# Substitutions in a minibinder against ferrous iron transport protein A

The binder covers a surface of bacterial ferrous iron transport protein A formed by several strands, a loop bearing a phenylalanine, and neighbouring helices. All structures here are models, and the effects on binding are computed estimates that no experiment has checked.

Target sequence: MPPLRLRATPGATMDTQPDSMGAEQARSEGRAIPLTQLPSGAQARVVRVVHDADGHWRKLSALGIVPGTMLQLVQRFPTYALRTGLAMVAIDKQLAALIEVEPL

Starting binder sequence: SVKRLLKRLIRKFAREHPDMSEETARAMIRYINRSNDPELDRLLERSARRLLDAGEDDREDVLKEFISNLWDFIQEHSPDFFEKYFARNSQ

A model of the two together, with the target as the first chain:
């Protein structure tokens, strides 16, 4: 039985599982981290969205995920679910990896 | 029953795995309780058989696969329910 990690890895591989030490350290120092490193349940502010070559970042803009957006990472499995104000949005790991946040 | 077993496993999984929200688990259970879709019944039956056939080392991965397939099924077959209880999709 694999450890507490989910089937194949919930929206994140083992190398991207949440790191509460990293999120706590980033808050203290004001440094941004990829959303994929934010623990489930944590709140953060979007500081940057990476503009990938294939243009997937535009899907995030259409969902209202832009620099300055406040969000909560509700879950990482079965897919990333983010609360942005009154809206809840689901994105896959590829899109989640484009989002850099400052944990609150 | 298959439904009772799978609902119990979804609930247990969410309690034991912080990466899945308990809200999602409750919504999946609600969906299973309310749906009369024979395609859902077939998914649940296939998943239960796979869980029974899985070796000890594979059982959690099979359960994860079921939960992911159920998420995708609800998103595809019941988009209004998905949006109300889970999330808006990326377009």
């Amino acid at each position: 039985m694999p450890p507490l990690r989910l089937r194949a890895t919930p929206g994140a591989t083992m190398d991207t599982q949440p790191d509460s030490m990293g999120a706590e350290q980033a808050r203290s120092e004001g440094r941004a981290i990829p959303l994929t490193q934010l623990p489930s349940g944590a709140q953060a502010r979007v500081v940057r969205v990476v503009h990938d070559a294939d243009g997937h970042w535009r899907k995030l803009s259409a969902l209202g995920i832009v620099p300055g957006t406040m969000l909560q990472l509700v879950q990482r499995f079965p897919t990333y679910a983010l609360r942005t104000g009154l809206a809840m949005v689901a994105i896959d790991k590829q899109l989640a990896a484009l989002i850099e946040v400052e944990p609150l | 029953s298959v439904k009772r077993l799978l609902k119990r496993l979804i609930r247990k999984f969410a309690r034991e795995h912080p990466d899945m929200s308990e809200e999602t688990a409750r919504a999946m259970i609600r969906y299973i309780n309310r749906s009369n879709d024979p395609e859902l019944d077939r998914l649940l039956e296939r998943s239960a058989r796979r869980l029974l056939d899985a070796g000890e080392d594979d059982r959690e991965d099979v359960l994860k696969e079921f939960i992911s397939n159920l998420w995708d099924f609800i998103q595809e077959h019941s988009p209004d329910f998905f949006e109300k209880y889970f999330a808006r999709n990326s377009q």

Binder Phe13, Met20, Lys64 and Ile67 surround target Phe77, while binder Arg88 forms backbone hydrogen bonds with target Met88 and Ala90. Each variant is made from, and compared with, the best design so far, called the parent.

Variant 1. Binder Tyr85, in helix 5 and without steady target contact, changes to His. Predicted affinity is about the same, and the parent stays. His85 likewise finds no partner, and the salt bridge from binder Glu23 to target Arg83 disappears at no evident cost.

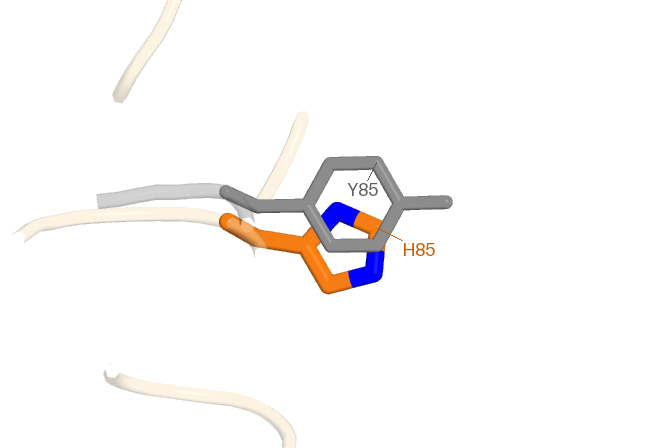
Tyr85 to His, with the old side chain gray and the new one orange; target residues, blue in other close-ups, are too distant to appear. Only one of the repeated predictions is pictured each time, with dashes for its possible hydrogen bonds; the discussion ignores those that don't recur across predictions.

Variant 2. His17 to Val accompanies Ala87 to Phe. Of these binder loop residues, only Ala87 has steady contacts, against target Met88, Val89 and Ala90. Predicted affinity decreases. Phe87 only grazes Met88, the binder shifts, and its Arg88 loses the backbone bond to Ala90. The ring may be too bulky beside this strand, although Val17 could contribute.

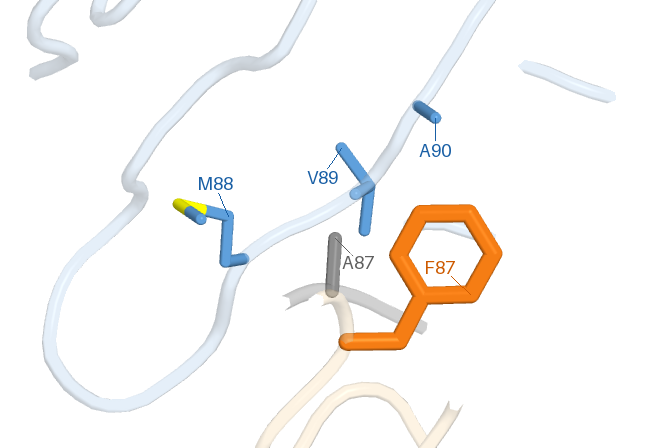
Ala87 to Phe, with target Met88, Val89 and Ala90.

Variant 3. Asp57 to Ser and Gln91 to Leu alter binder residues with no lasting target contact. The pair leaves predicted affinity essentially unchanged and is not kept. Neither replacement engages the target.

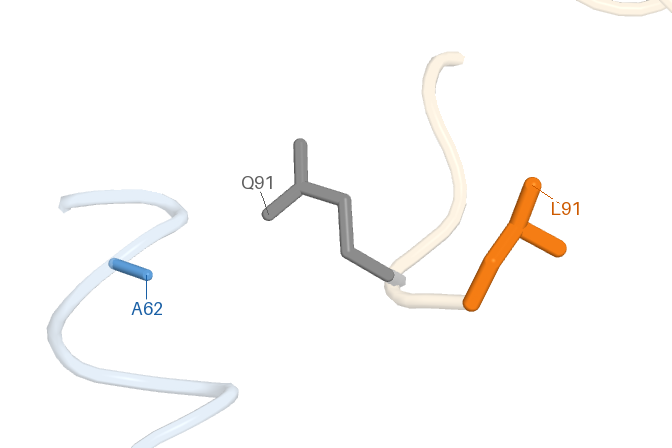
Gln91 to Leu, near target Ala62.

Variant 4. Phe13 to Ile replaces a binder ring resting on target Phe77, and Ala87 to Ile replaces the methyl beside target Met88, Val89 and Ala90. Predicted affinity decreases sharply. Ile13 hardly reaches Phe77. In a shifted pose, Ile87 bonds to the Met88 backbone and contacts Ala90, but binder Arg88 loses its backbone bonds to both. Lost aromatic packing, disrupted strand pairing or both may be responsible.

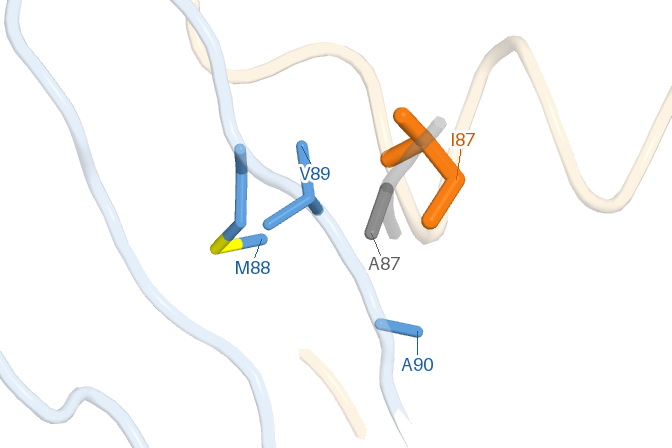
Ala87 to Ile, with target Met88, Val89 and Ala90.

Variant 5. Binder Met20, which lies against target Phe77, becomes Ser, and the noncontacting Glu65 becomes Trp. A large decrease in predicted affinity follows. Ser20 only brushes target Val74, Gln75 and Phe77, and binder Ser21 loses its hydrogen bonds to Gln75. Removing hydrophobic cover from Phe77 is a plausible cause, though Trp65, which makes no steady contact, is not tested separately.

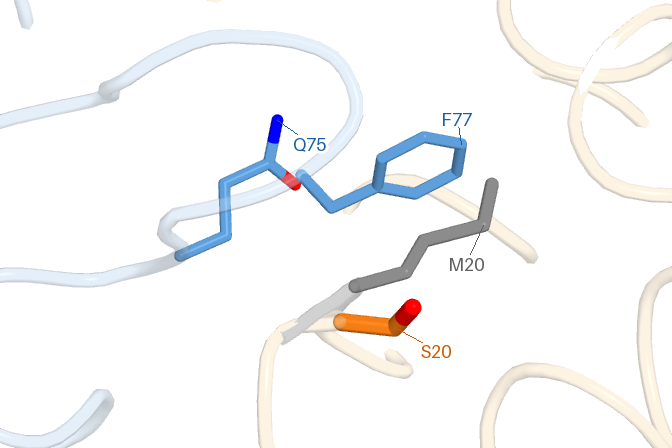
Met20 to Ser, with target Gln75 and Phe77.

Variant 6. Glu23 to Tyr replaces the helix 2 residue that forms a salt bridge with target Arg83. Predicted affinity holds level, and the parent remains. Tyr23 has no steady partner, suggesting that this parent can spare the bridge.

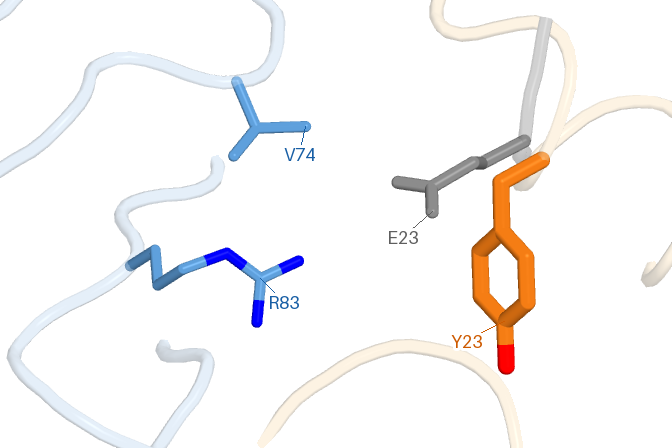
Glu23 to Tyr, with target Val74 and Arg83.

Variant 7. Ile67 to Arg is paired with Ser90 to Pro. Binder Ile67 packs against target Phe77, while Ser90 lightly touches target Leu63, Ala90 and Leu95. Predicted affinity decreases greatly, and the binder cannot be placed reliably. A charge in the hydrophobic group around Phe77 may be unfavourable, but the substitutions are not separated here.

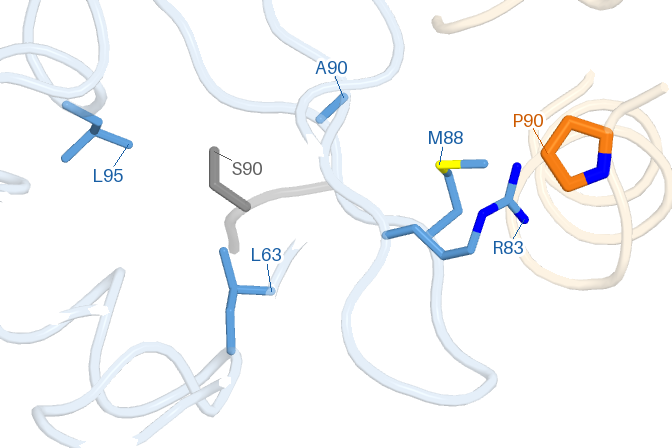
Ser90 to Pro, overlaid on the parent's pose, with target Leu63, Arg83, Met88, Ala90 and Leu95.

Variant 8. The binder's noncontacting Glu65 becomes Asn, and Ala87, against target Met88, Val89 and Ala90, becomes Asp. The result is a decrease in predicted affinity. Asp87 hydrogen bonds to the Ala90 backbone, while the pose moves and binder Arg88 loses its own bond there. The carboxylate may compete with strand pairing, though Asn65 cannot be excluded.

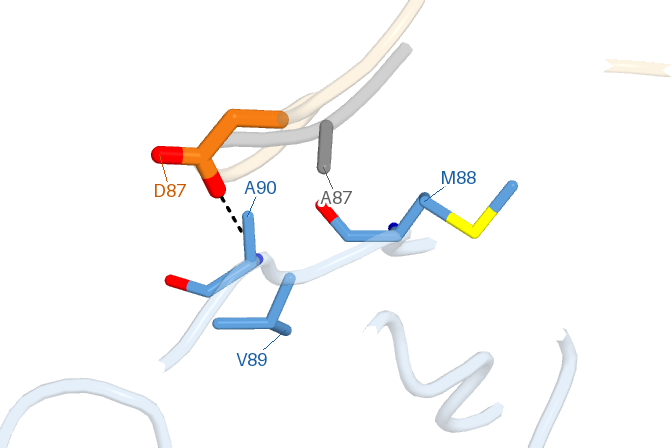
Ala87 to Asp, with target Met88, Val89 and Ala90.

Variant 9. Met20 to Ile and Glu23 to Asp change the binder's partners for target Phe77 and Arg83, respectively. Predicted affinity is comparable, and neither is retained. Asp23 makes no salt bridge, while Ile20, in a shifted pose, contacts target Phe77 and Pro78. Another hydrophobic side chain apparently can serve at position 20.

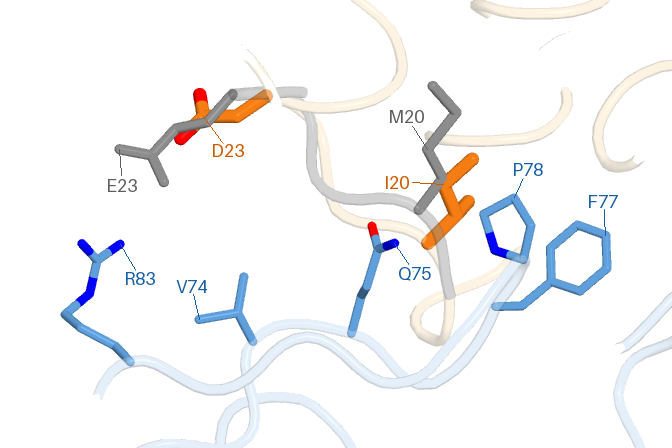
Met20 to Ile and Glu23 to Asp, with target Val74, Gln75, Phe77, Pro78 and Arg83.

Variant 10. Glu23 to Asp shortens the partner of target Arg83, and Glu56 to Tyr alters a binder residue without steady contacts. With little change in predicted affinity, the parent stands. Neither new residue engages the target, again suggesting a dispensable bridge in this background.

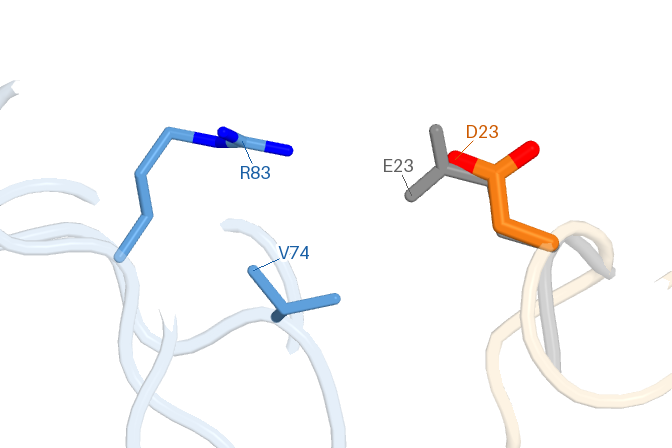
Glu23 to Asp, with target Val74 and Arg83.

Variant 11. Lys64 to Leu changes a helix 4 residue that flanks target Phe77. Predicted affinity decreases steeply. No dependable pose emerges, so contacts cannot explain the loss. Possibly the long, flexible lysine chain fits against the ring in a way that branched leucine cannot.

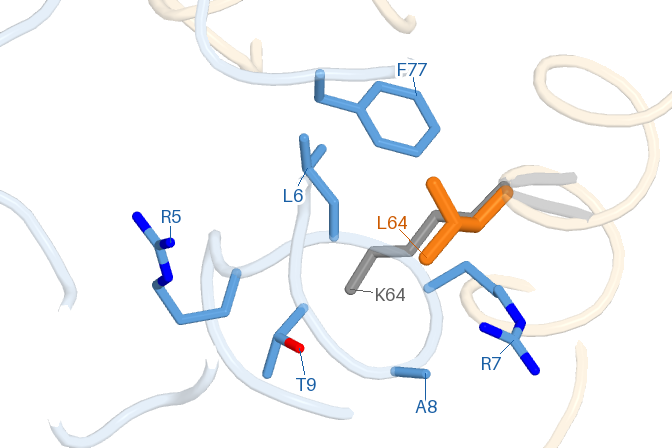
Lys64 to Leu, overlaid on the parent's pose, with target Arg5 through Thr9 and Phe77.

Variant 12. Asp57 to Pro affects a helix 4 position lacking steady target contact. Predicted affinity scarcely moves, and Asp57 stays. Pro57 also makes no contact, and the site seems tolerant of its rigid backbone.

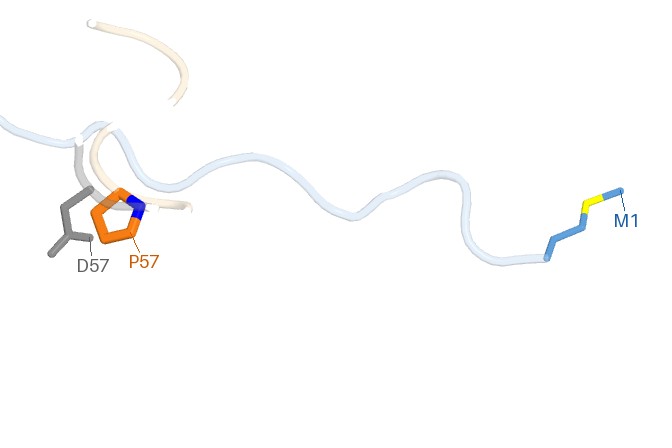
Asp57 to Pro, near target Met1.

Variant 13. Asn89 to Pro and Ser90 to Pro alter the binder's tail. Both original residues skim target Leu63 and Ala90, and Ser90 also grazes target Leu95. Predicted affinity increases, and this variant becomes the parent. Pro89 remains in light contact, Pro90 packs against target Lys59 and Leu95, and binder Arg88 gains contact with Leu63. The prolines may stiffen the tail while adding nonpolar surface; their separate contributions are unknown.

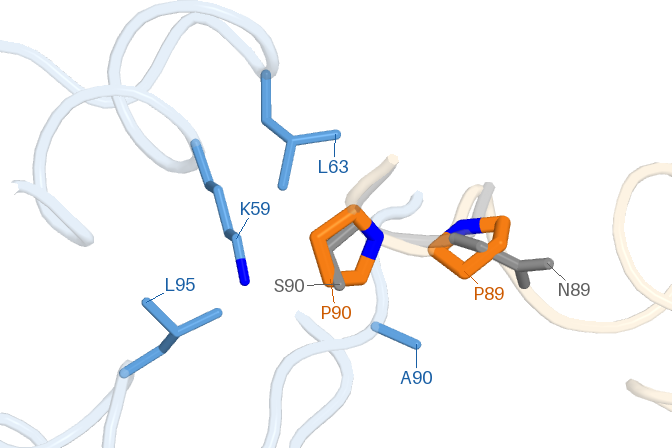
Asn89 to Pro and Ser90 to Pro, with target Lys59, Leu63, Ala90 and Leu95.

Variant 14. Glu23 to Tyr is applied to the new parent, where Glu23 still pairs with target Arg83. This time predicted affinity decreases markedly. Tyr23 makes no steady contact, the binder moves, and its Ala87 leaves target Met88, Val89 and Ala90. The contrast with variant 6 implies a dependence on the tail, perhaps because a stiffer one accommodates movement poorly.

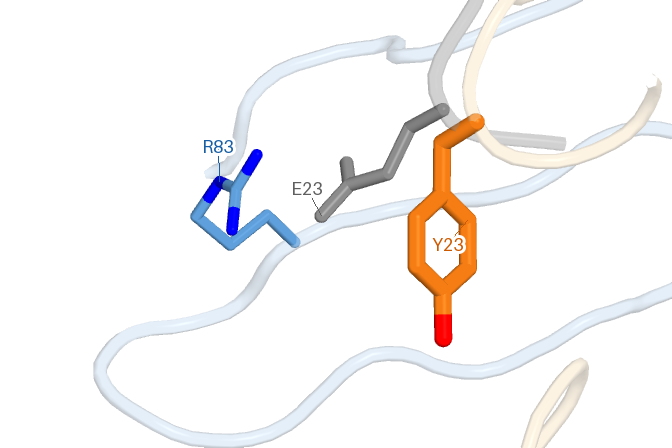
Glu23 to Tyr, with target Arg83.

Variant 15. Glu23 to Tyr, at the bridge to target Arg83, is combined with His77 to Glu, at a noncontacting binder position. There is a large decrease in predicted affinity. Tyr23 now reaches target Met88, but the pose shifts and binder Ala87 loses the same packing. Glu77 evidently offers no rescue.

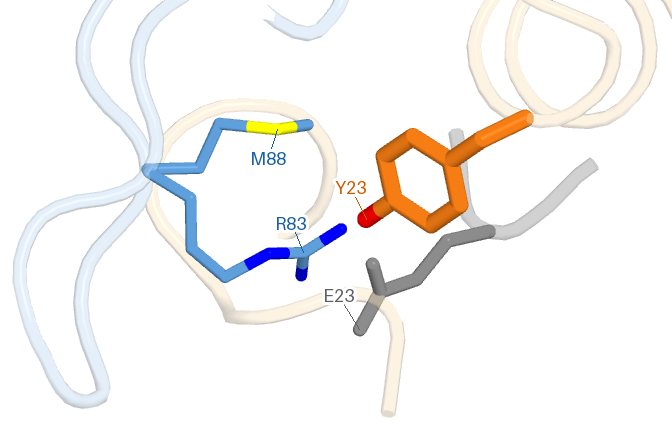
Glu23 to Tyr, with target Arg83 and Met88.

Variant 16. Ala87 to Gly removes the binder methyl lying against target Met88, Val89 and Ala90. Predicted affinity increases, and the substitution is carried forward. Gly87 touches these residues only lightly, in an adjusted pose. Added packing at this position cannot explain the gain; glycine's small size or backbone freedom may let the tail settle against the strand.

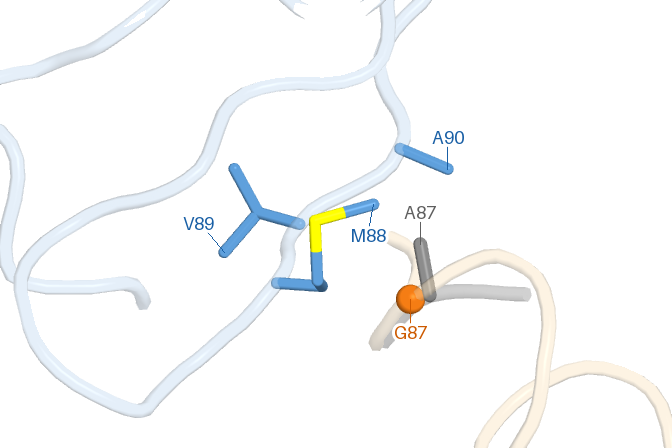
Ala87 to Gly, with target Met88, Val89 and Ala90.

Variant 17. Glu23 to Tyr comes with Gly87 to Lys. In this parent Glu23 has no steady partner, and Gly87 skims target Met88, Val89 and Ala90. Predicted affinity decreases strongly. The pose changes and Lys87 bonds to the Met88 backbone, while binder Arg88 loses that bond and its contact with target Leu63. Binder Phe82 also leaves Ala90. A long side chain at 87 may displace the tail, but Tyr23 could share responsibility.

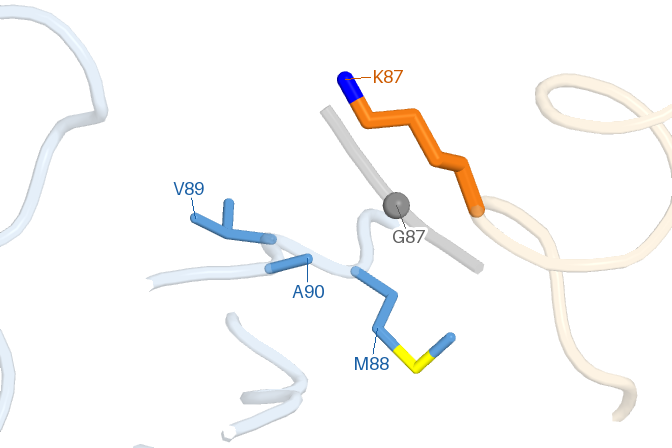
Gly87 to Lys, with target Met88, Val89 and Ala90.

Variant 18. Ala27 to Phe enlarges a helix 2 residue with no steady target contact. The variant shows a pronounced decrease in predicted affinity. Phe27 does not engage the target either, yet the binder shifts. Its Phe86 meets target Met88, its Phe82 leaves target Ala90, and its Arg88 loses backbone pairing with both. The ring may act indirectly by disturbing the binder's helix packing.

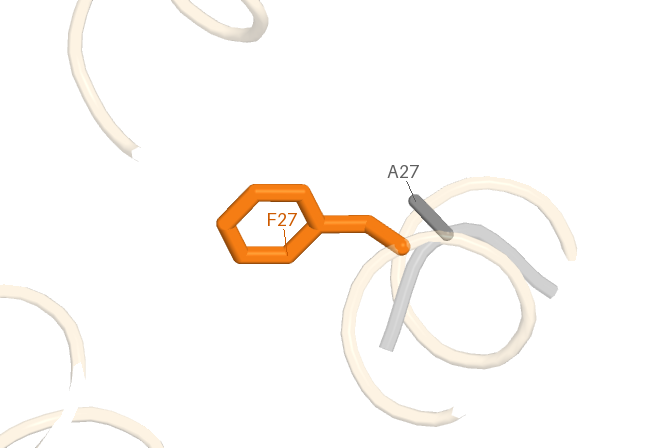
Ala27 to Phe, with no target residue near enough to show.

Variant 19. Ser68 to Thr adds a methyl to a binder residue grazing target Phe77 and Pro78. Predicted affinity is similar, so Ser68 is kept. Thr68 brushes those residues and target Ala8, and the shifted pose brings binder Asp19 against target Met14, without apparent benefit.

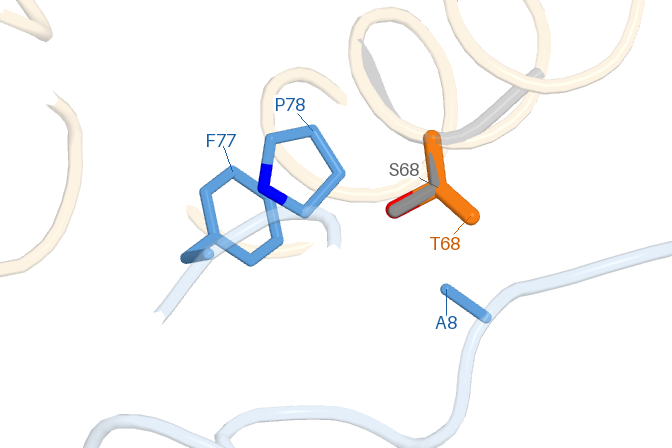
Ser68 to Thr, with the parent overlaid on the variant's pose, beside target Ala8, Phe77 and Pro78.

The best design is variant 16, carrying Ala87 to Gly, Asn89 to Pro and Ser90 to Pro. Its predicted affinity exceeds that of the starting binder, and its interface is modelled with confidence.

Final binder sequence: SVKRLLKRLIRKFAREHPDMSEETARAMIRYINRSNDPELDRLLERSARRLLDAGEDDREDVLKEFISNLWDFIQEHSPDFFEKYFGRPPQ

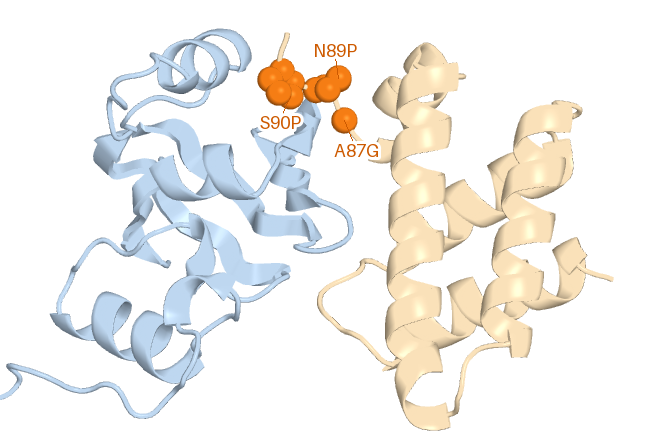
The final complex, with the target pale blue, the binder pale orange and side chains that differ from the start as orange spheres.

The predictions favor a binder that holds two neighbouring sites. At the first, target Phe77 is enclosed by aromatic Phe13, a hydrophobic residue at 20, long-chained Lys64 and aliphatic Ile67. Nearby, binder Asp19 bonds to target Ser40, Arg76 and Phe77, binder Ser21 and Thr24 to target Gln75, and binder Trp71 covers target Pro78 and Thr79, although these positions are never varied.

At the second, binder Arg88 pairs its backbone with target Met88 and Ala90, and binder Phe82 rests on Ala90. The models prefer glycine at binder position 87 and prolines at 89 and 90, the latter against target Lys59 and Leu95. They disfavor variants with bulky or charged residues at 87, phenylalanine at 27, a disrupted Phe77 enclosure, or tyrosine at 23 once the tail carries both prolines.